Researcher: The binder covers a surface of Xanthomonas YwnA, an HTH-type transcriptional regulator, that takes in the N-terminus, a helix bearing valines and arginines, and a long, partly hydrophobic loop.

The target is: MKRNTQLSDVLHLLVHMAQHGEPMTSERMAACLQSHAVVVRRLLARLRDAQLVESTRGHGGGWQLARAPEAISLYDVYVALGEPLVLGHGVRGPHPDCAIERAVNDALDDGYRQAQAALAAQLQALTLRKLGQRVQRKLKQEQKTHAT

The starting two-helix minibinder is: NPLLRYYFRRYRELAERLIRTMREQEAAEDRAEEVQERGRREGMTPESGARLERIFAELDRLEREARRLIAEADAVWAEIERLEAEEARRAQ

Here is the predicted structure of the unmutated complex.
Amino acid sequence: MKRNTQLSDVLHLLVHMAQHGEPMTSERMAACLQSHAVVVRRLLARLRDAQLVESTRGHGGGWQLARAPEAISLYDVYVALGEPLVLGHGVRGPHPDCAIERAVNDALDDGYRQAQAALAAQLQALTLRKLGQRVQRKLKQEQKTHAT
Amino acid sequence: NPLLRYYFRRYRELAERLIRTMREQEAAEDRAEEVQERGRREGMTPESGARLERIFAELDRLEREARRLIAEADAVWAEIERLEAEEARRAQ
Repeated sequence: MKRNTQLSDVLHLLVHMAQHGEPMTSERMAACLQSHAVVVRRLLARLRDAQLVESTRGHGGGWQLARAPEAISLYDVYVALGEPLVLGHGVRGPHPDCAIERAVNDALDDGYRQAQAALAAQLQALTLRKLGQRVQRKLKQEQKTHAT
Repeated sequence: NPLLRYYFRRYRELAERLIRTMREQEAAEDRAEEVQERGRREGMTPESGARLERIFAELDRLEREARRLIAEADAVWAEIERLEAEEARRAQ
């Protein structure tokens, strides 16, 4: 739940960084998200640890992409924000005495893995460059609609 | 098998502790969201920033604890599998 909001917020910031071309401060990015600079710095630190962004000090410093936008997949960002923590065998505990319970738990585990793989494939197919291009096309389309 | 029973009980205890840790994480995340929502309505302050920093430190500690519990539980499960395989071989 909160992970989807984090991913959307972070992707919004990263597309803005890619299009802006100059380092951006945490405060400017926090204003864009209507968030606190502390929250933005936490998110950016995770991305820095994953080598997707870098920070610079001094006058004109801030945050910028560490890689070209075409070299960053949305999956790279998703992983950088942290994969879910799960037990490898769930909370089944002692061997269940019921074959139906075991079969249901196995089917749910399979469904979860298939959903994760489908999500990963979709996110790997998109880069920040492609996302930015999609955003630009949407913005131009909305400008034409309102200008008619 | 008393050794198997011991490891099953150990696994359950670790899983229960992990569940409690995850509930604490969720509660801390809810508090952080509440601070941010209030900030959107009333303004972002240094005091709300300091509160967020404390909540994030708590979340980082809870994440380290959860990772440790998962690693321990996985190790315990590996012992269960080893012992069950030994029993299956002896029963042949």

Modeller: Every structure here is a model of the complex, and every outcome is predicted from such models rather than measured. Mutations always refer to the binder.

Researcher: What do R40H, F56D, E81N and E84S do?

Modeller: The variant ranks far worse, with no reliable pose. Binder Phe56 originally covers target Val38, Val39 and Arg42. Aspartate probably suits those valines poorly, though the other mutations may contribute.

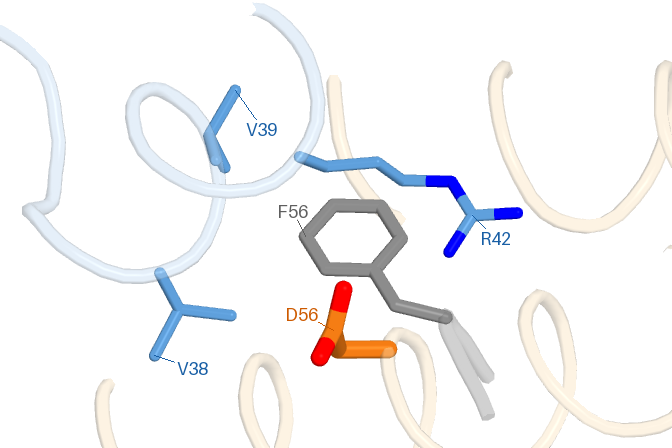
F56D beside target Val38, Val39 and Arg42, with the old side chain gray, the new orange and target residues blue. Only one of the repeated predictions is pictured each time, with dashes for its possible hydrogen bonds; the description keeps to bonds found in a majority of the models.

Researcher: And F8Y, E29Y and D30E?

Modeller: That ranks worse. It alters binder Phe8, against target Pro94 and His95, and binder Asp30, salt-bridged to target Lys2. Where the replacements sit is uncertain.

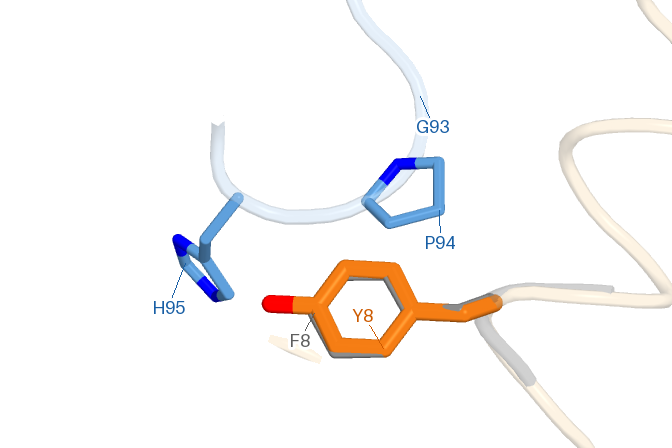
F8Y, overlaid on the earlier pose, near target Gly93, Pro94 and His95.

Researcher: What about M44K, G49A and W77Y?

Modeller: It ranks far worse and cannot be placed confidently. Binder Met44 and Gly49 originally meet target His36, while binder Trp77 hydrogen-bonds to target His89, so two separate patches may suffer.

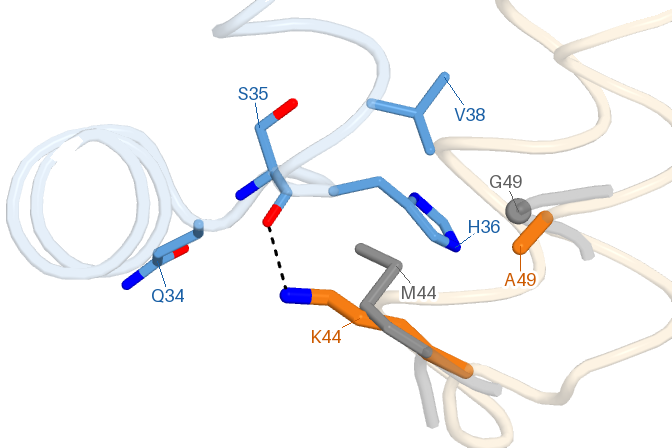
M44K and G49A near target Ser35 and His36.

Researcher: V35I with I70Y?

Modeller: The rank is about the same, so neither is kept. Binder position 35 still makes no lasting contact. Tyr70 retains target Leu85 and Leu87 and adds a hydrogen bond to Val86's backbone. The pose shifts, gaining salt bridges but losing hydrogen bonds from binder Tyr11 and Gln36, perhaps an even trade.

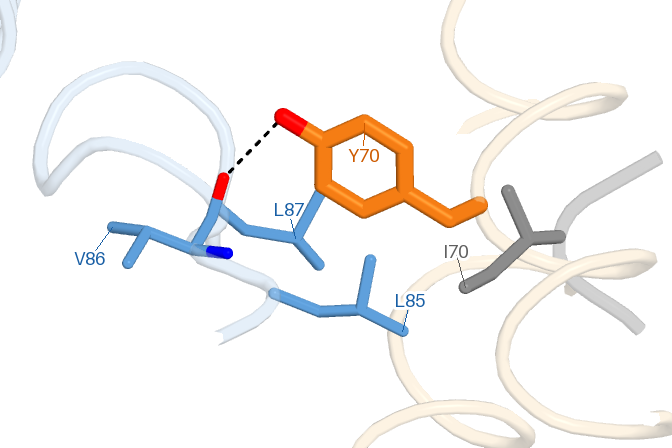
I70Y beside target Leu85, Val86 and Leu87.

Researcher: How do F8W, R12L and R67W fare?

Modeller: They rank far worse, leaving the pose unresolved. Tryptophan may be too bulky where binder Phe8 meets target Pro94, or where binder Arg67 meets target Leu85.

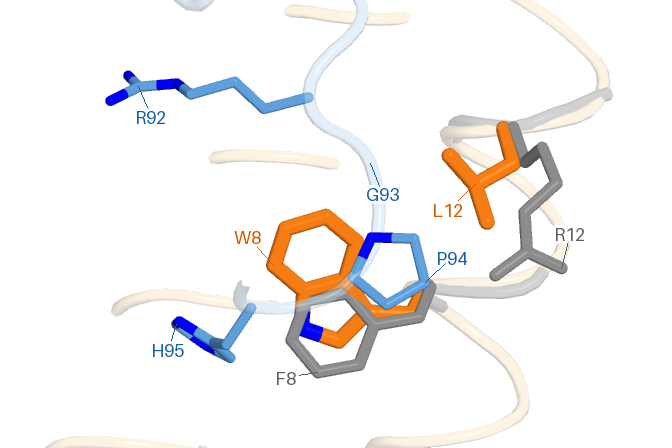
F8W and R12L, overlaid on the earlier pose, near target Arg92 through His95.

Researcher: R40Q and F56Y?

Modeller: This pair ranks far worse, without a dependable pose. The shorter glutamine may miss binder Arg40's hydrogen bond to the target's Gln34 backbone, and tyrosine brings a hydroxyl to a largely nonpolar contact.

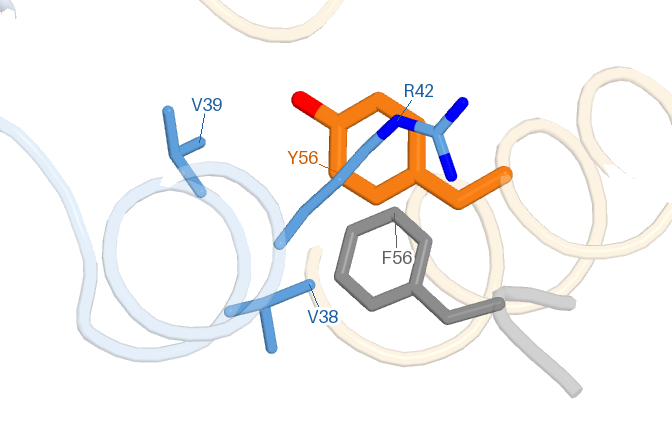
F56Y beside target Val38, Val39 and Arg42.

Researcher: What happens with F8I and D60Q?

Modeller: The variant ranks worse, and its placement is unclear. It gives up the ring against target Pro94 and the charge pairing with target Arg42. Either could matter.

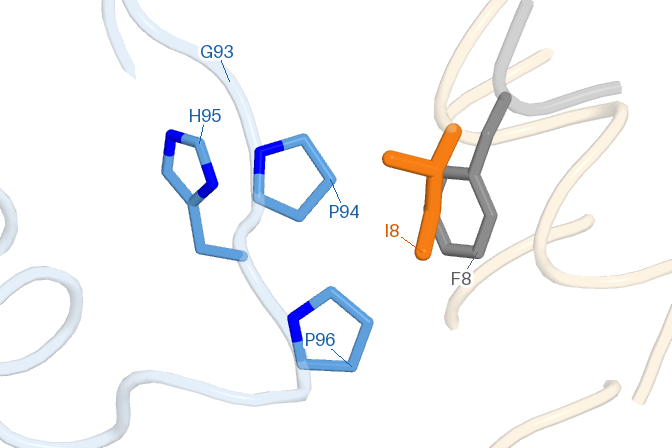
F8I near target Gly93 through Pro96.

Researcher: Take A15I, I19L, F56D and D60Y.

Modeller: Together they rank far worse, with no trustworthy pose. The first two alter contacts with target Val91. The others remove the ring and salt bridge at target Arg42, which the new aspartate apparently cannot make up for.

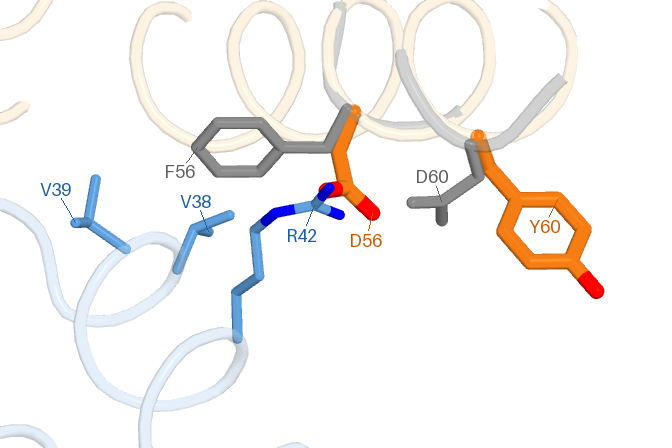
F56D and D60Y, overlaid on the earlier pose, beside target Val38, Val39 and Arg42.

Researcher: F8H, E26D, R40S and F56G?

Modeller: That set ranks worse. Its contacts are uncertain, but glycine leaves no side chain to cover the target's valines, and serine probably cannot reach target Gln34.

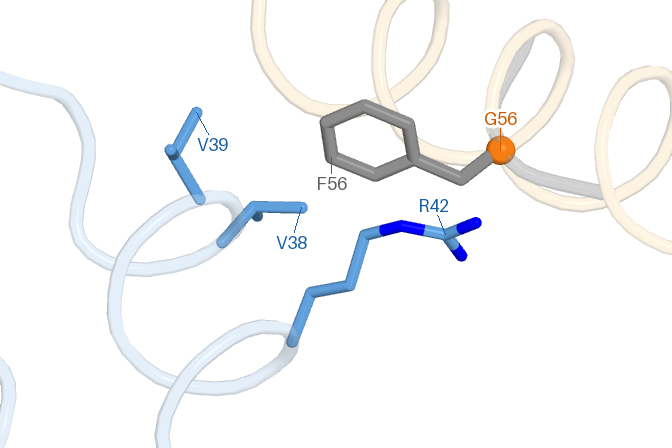
F56G, overlaid on the earlier pose, beside target Val38, Val39 and Arg42.

Researcher: And R12K, F56N and I70M?

Modeller: They rank far worse, and no clear pose emerges. Polar asparagine at the target's valines is one suspect; flexible methionine against target Leu85 and Leu87 is another.

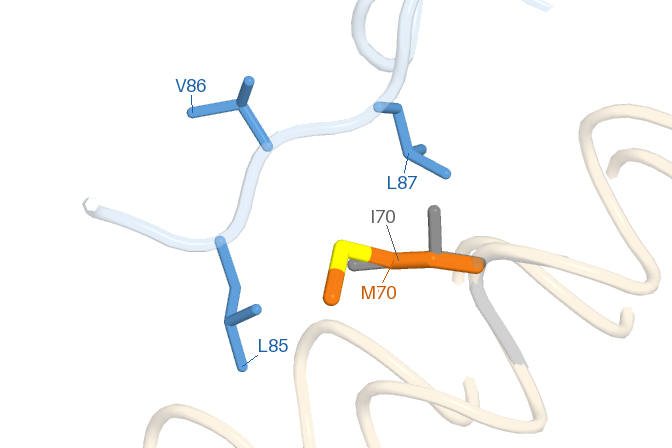
I70M, overlaid on the earlier pose, beside target Leu85, Val86 and Leu87.

Researcher: What of F8H, Y11H, E29L and M44N?

Modeller: The result ranks worse, with its pose in doubt. Binder Tyr11 originally hydrogen-bonds to the target's Gly90 backbone. Histidine may fall short, while more polar residues at binder positions 8 and 44 may pack less well.

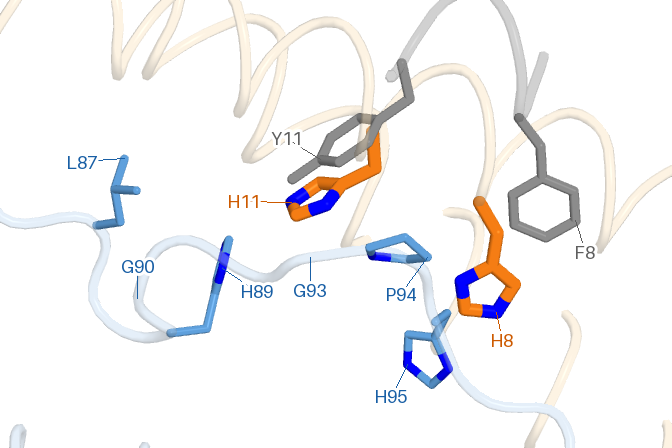
Y11H and F8H near target Gly90, Gly93, Pro94 and His95.

Researcher: D60G with E63D?

Modeller: It ranks far worse and has no settled pose. Binder Glu63 only grazes the target, so D60G is the likelier cause: glycine removes the salt bridge to target Arg42 and tends to destabilize helices.

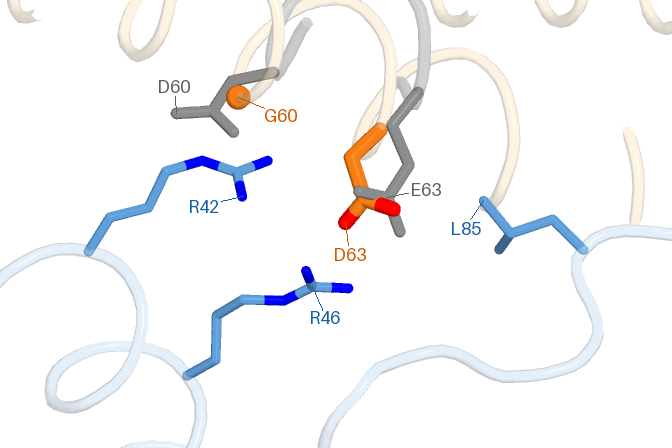
E63D and D60G near target Arg42, Arg46 and Leu85.

Researcher: F56Y with L59M?

Modeller: This ranks worse, with no reliable placement. Binder Leu59 only brushes target Arg42, which suggests the added hydroxyl at binder position 56 is the problem.

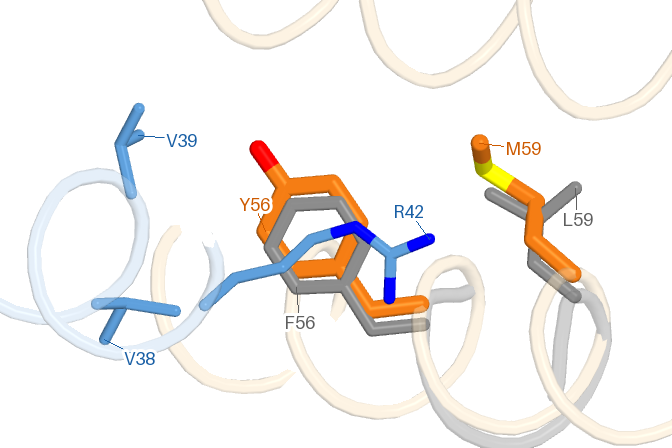
F56Y and L59M beside target Val38, Val39 and Arg42.

Researcher: How about Y11F, E29D, S48R and E63Q?

Modeller: The variant ranks far worse, and its geometry is uncertain. Losing Tyr11's hydroxyl may cost the bond to target Gly90, and arginine could crowd target His36.

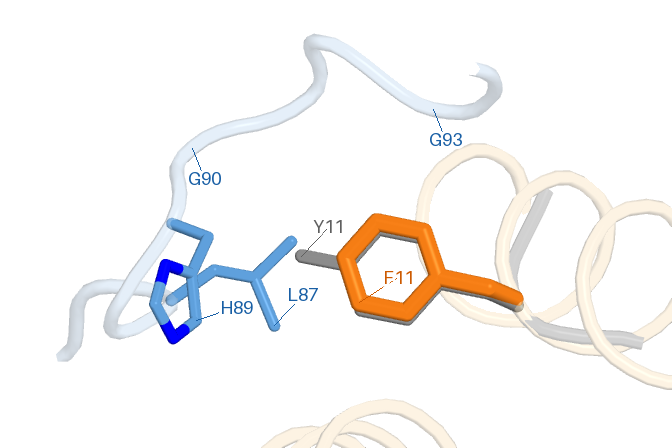
Y11F, overlaid on the earlier pose, near target Leu87, His89, Gly90 and Gly93.

Researcher: I19F, M22Q and M44F?

Modeller: This ranks far better and becomes the best design so far. Binder Gln22 hydrogen-bonds to the backbone of target Leu85, which methionine hardly reaches; an amide suits exposed backbone. Phe44, in the binder's loop, keeps methionine's contacts with target Ser35 and His36, perhaps fitting more snugly. Phe19 loses the contact with target Val91, and binder Tyr11 switches its backbone bond to target His89. No single mutation can take the credit.

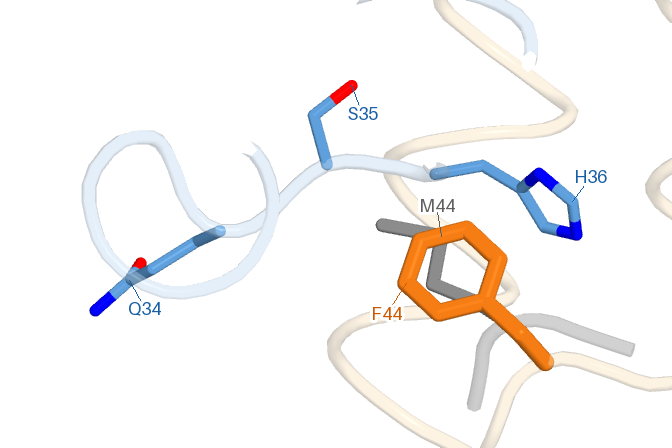
M44F beside target Gln34, Ser35 and His36.

Researcher: On that design, what do Q36E and I70Y do?

Modeller: They rank better, and both carry forward. Binder Glu36 keeps target Ser35 and Val39 and adds packing and a backbone hydrogen bond at Met1, where the N-terminus may welcome an acid. The larger Tyr70 extends its contact from target Leu85 to Val86 and Leu87. I70Y brings no gain alongside V35I, so Q36E or the new background may matter.

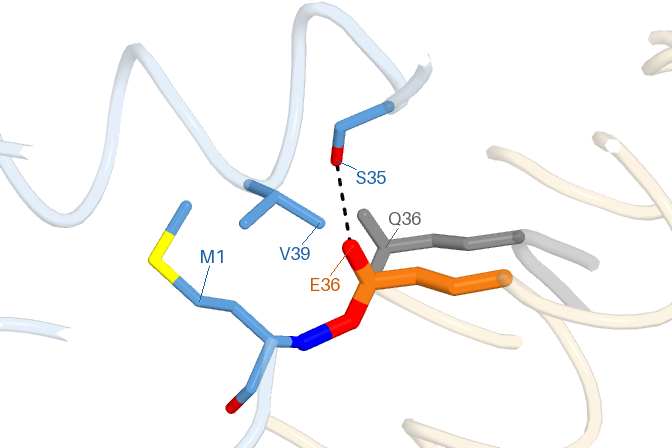
Q36E beside target Met1, Ser35 and Val39.

Researcher: Then F8Y, E26R, T45A and I80V?

Modeller: The variant ranks better and is now the best design so far. Binder position 8 trades target Val91 for Pro94 while keeping Pro96, and aromatic rings pack well against prolines. Arg26 only skims target Arg3, while Ala45 and Val80 make no stable contact. Binder Glu33 loses hydrogen bonds, so the contacts don't clearly explain the gain. F8Y also appears in an earlier losing variant.

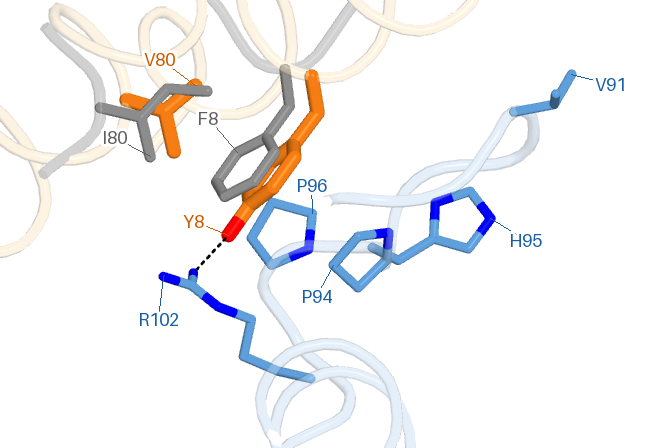
F8Y and I80V with target Val91, Pro94, Pro96 and Arg102.

Researcher: L18Y and F44V?

Modeller: These rank far worse and are dropped. Binder Tyr18 keeps target Leu87 and bonds to Leu85's backbone, but binder Gln22 loses its own bond there, suggesting competition. The smaller Val44 holds target His36 but loses Ser35.

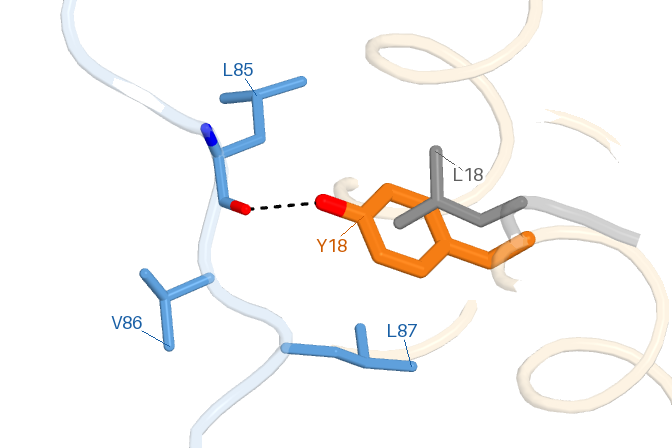
L18Y beside target Leu85, Val86 and Leu87.

Researcher: And A15Y, E36N and R40H?

Modeller: That ranks worse. Binder Tyr15 gains packing against target Leu87, Gly93 and Pro94, but Asn36 gives up target Met1 while bonding to His36's backbone. Binder His40 and Trp77 lose the hydrogen bonds to target Gln34 and His89, respectively. The losses seem to outweigh the gains.

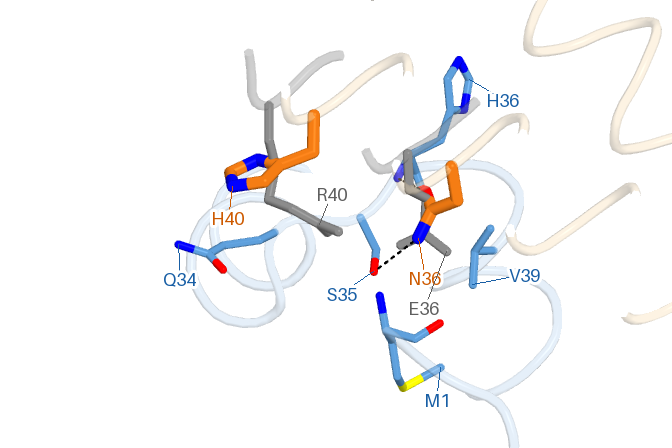
E36N and R40H near target Met1, Gln34, Ser35 and His36.

Researcher: Which design is best overall?

Modeller: The one carrying F8Y, I19F, M22Q, E26R, Q36E, M44F, T45A, I70Y and I80V. It ranks far better than the start, with a confidently predicted interface.

Its sequence is: NPLLRYYYRRYRELAERLFRTQREQRAAEDRAEEVEERGRREGFAPESGARLERIFAELDRLEREARRLYAEADAVWAEVERLEAEEARRAQ

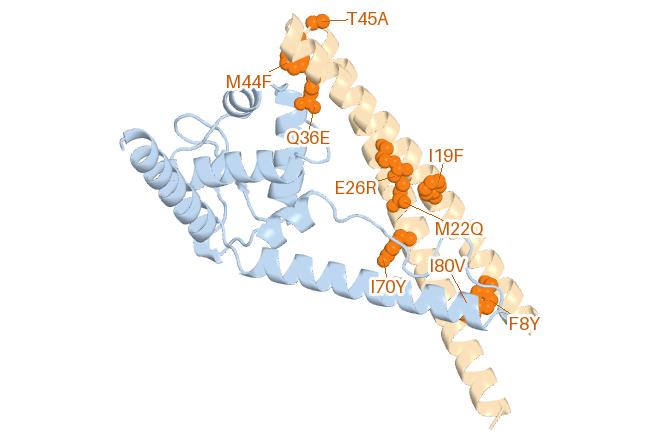
The final complex, with the target pale blue, the binder pale orange and mutated side chains as orange spheres.

Researcher: What does this target want from a binder?

Modeller: The mutations come in groups, so individual preferences are inferences. At the target's helix, the predictions favor binder Phe56 and Leu52 over the valines, with acidic Asp60 and Glu63 pairing with target Arg42 and Arg46. Nearby, they favor aromatic Phe44 against target Ser35 and His36, Arg40 reaching target Gln34's backbone, and Glu36 at the N-terminus.

Along the target's long loop, they favor aromatics at binder positions 8, 11, 70 and 77, leucine at 18, and an amide at 22 to bond with the backbone.

They disfavor replacing binder Phe56, even with tyrosine, removing Asp60's charge, shortening Arg40, putting small or polar residues at 44, and adding bulk at the expense of existing hydrogen bonds.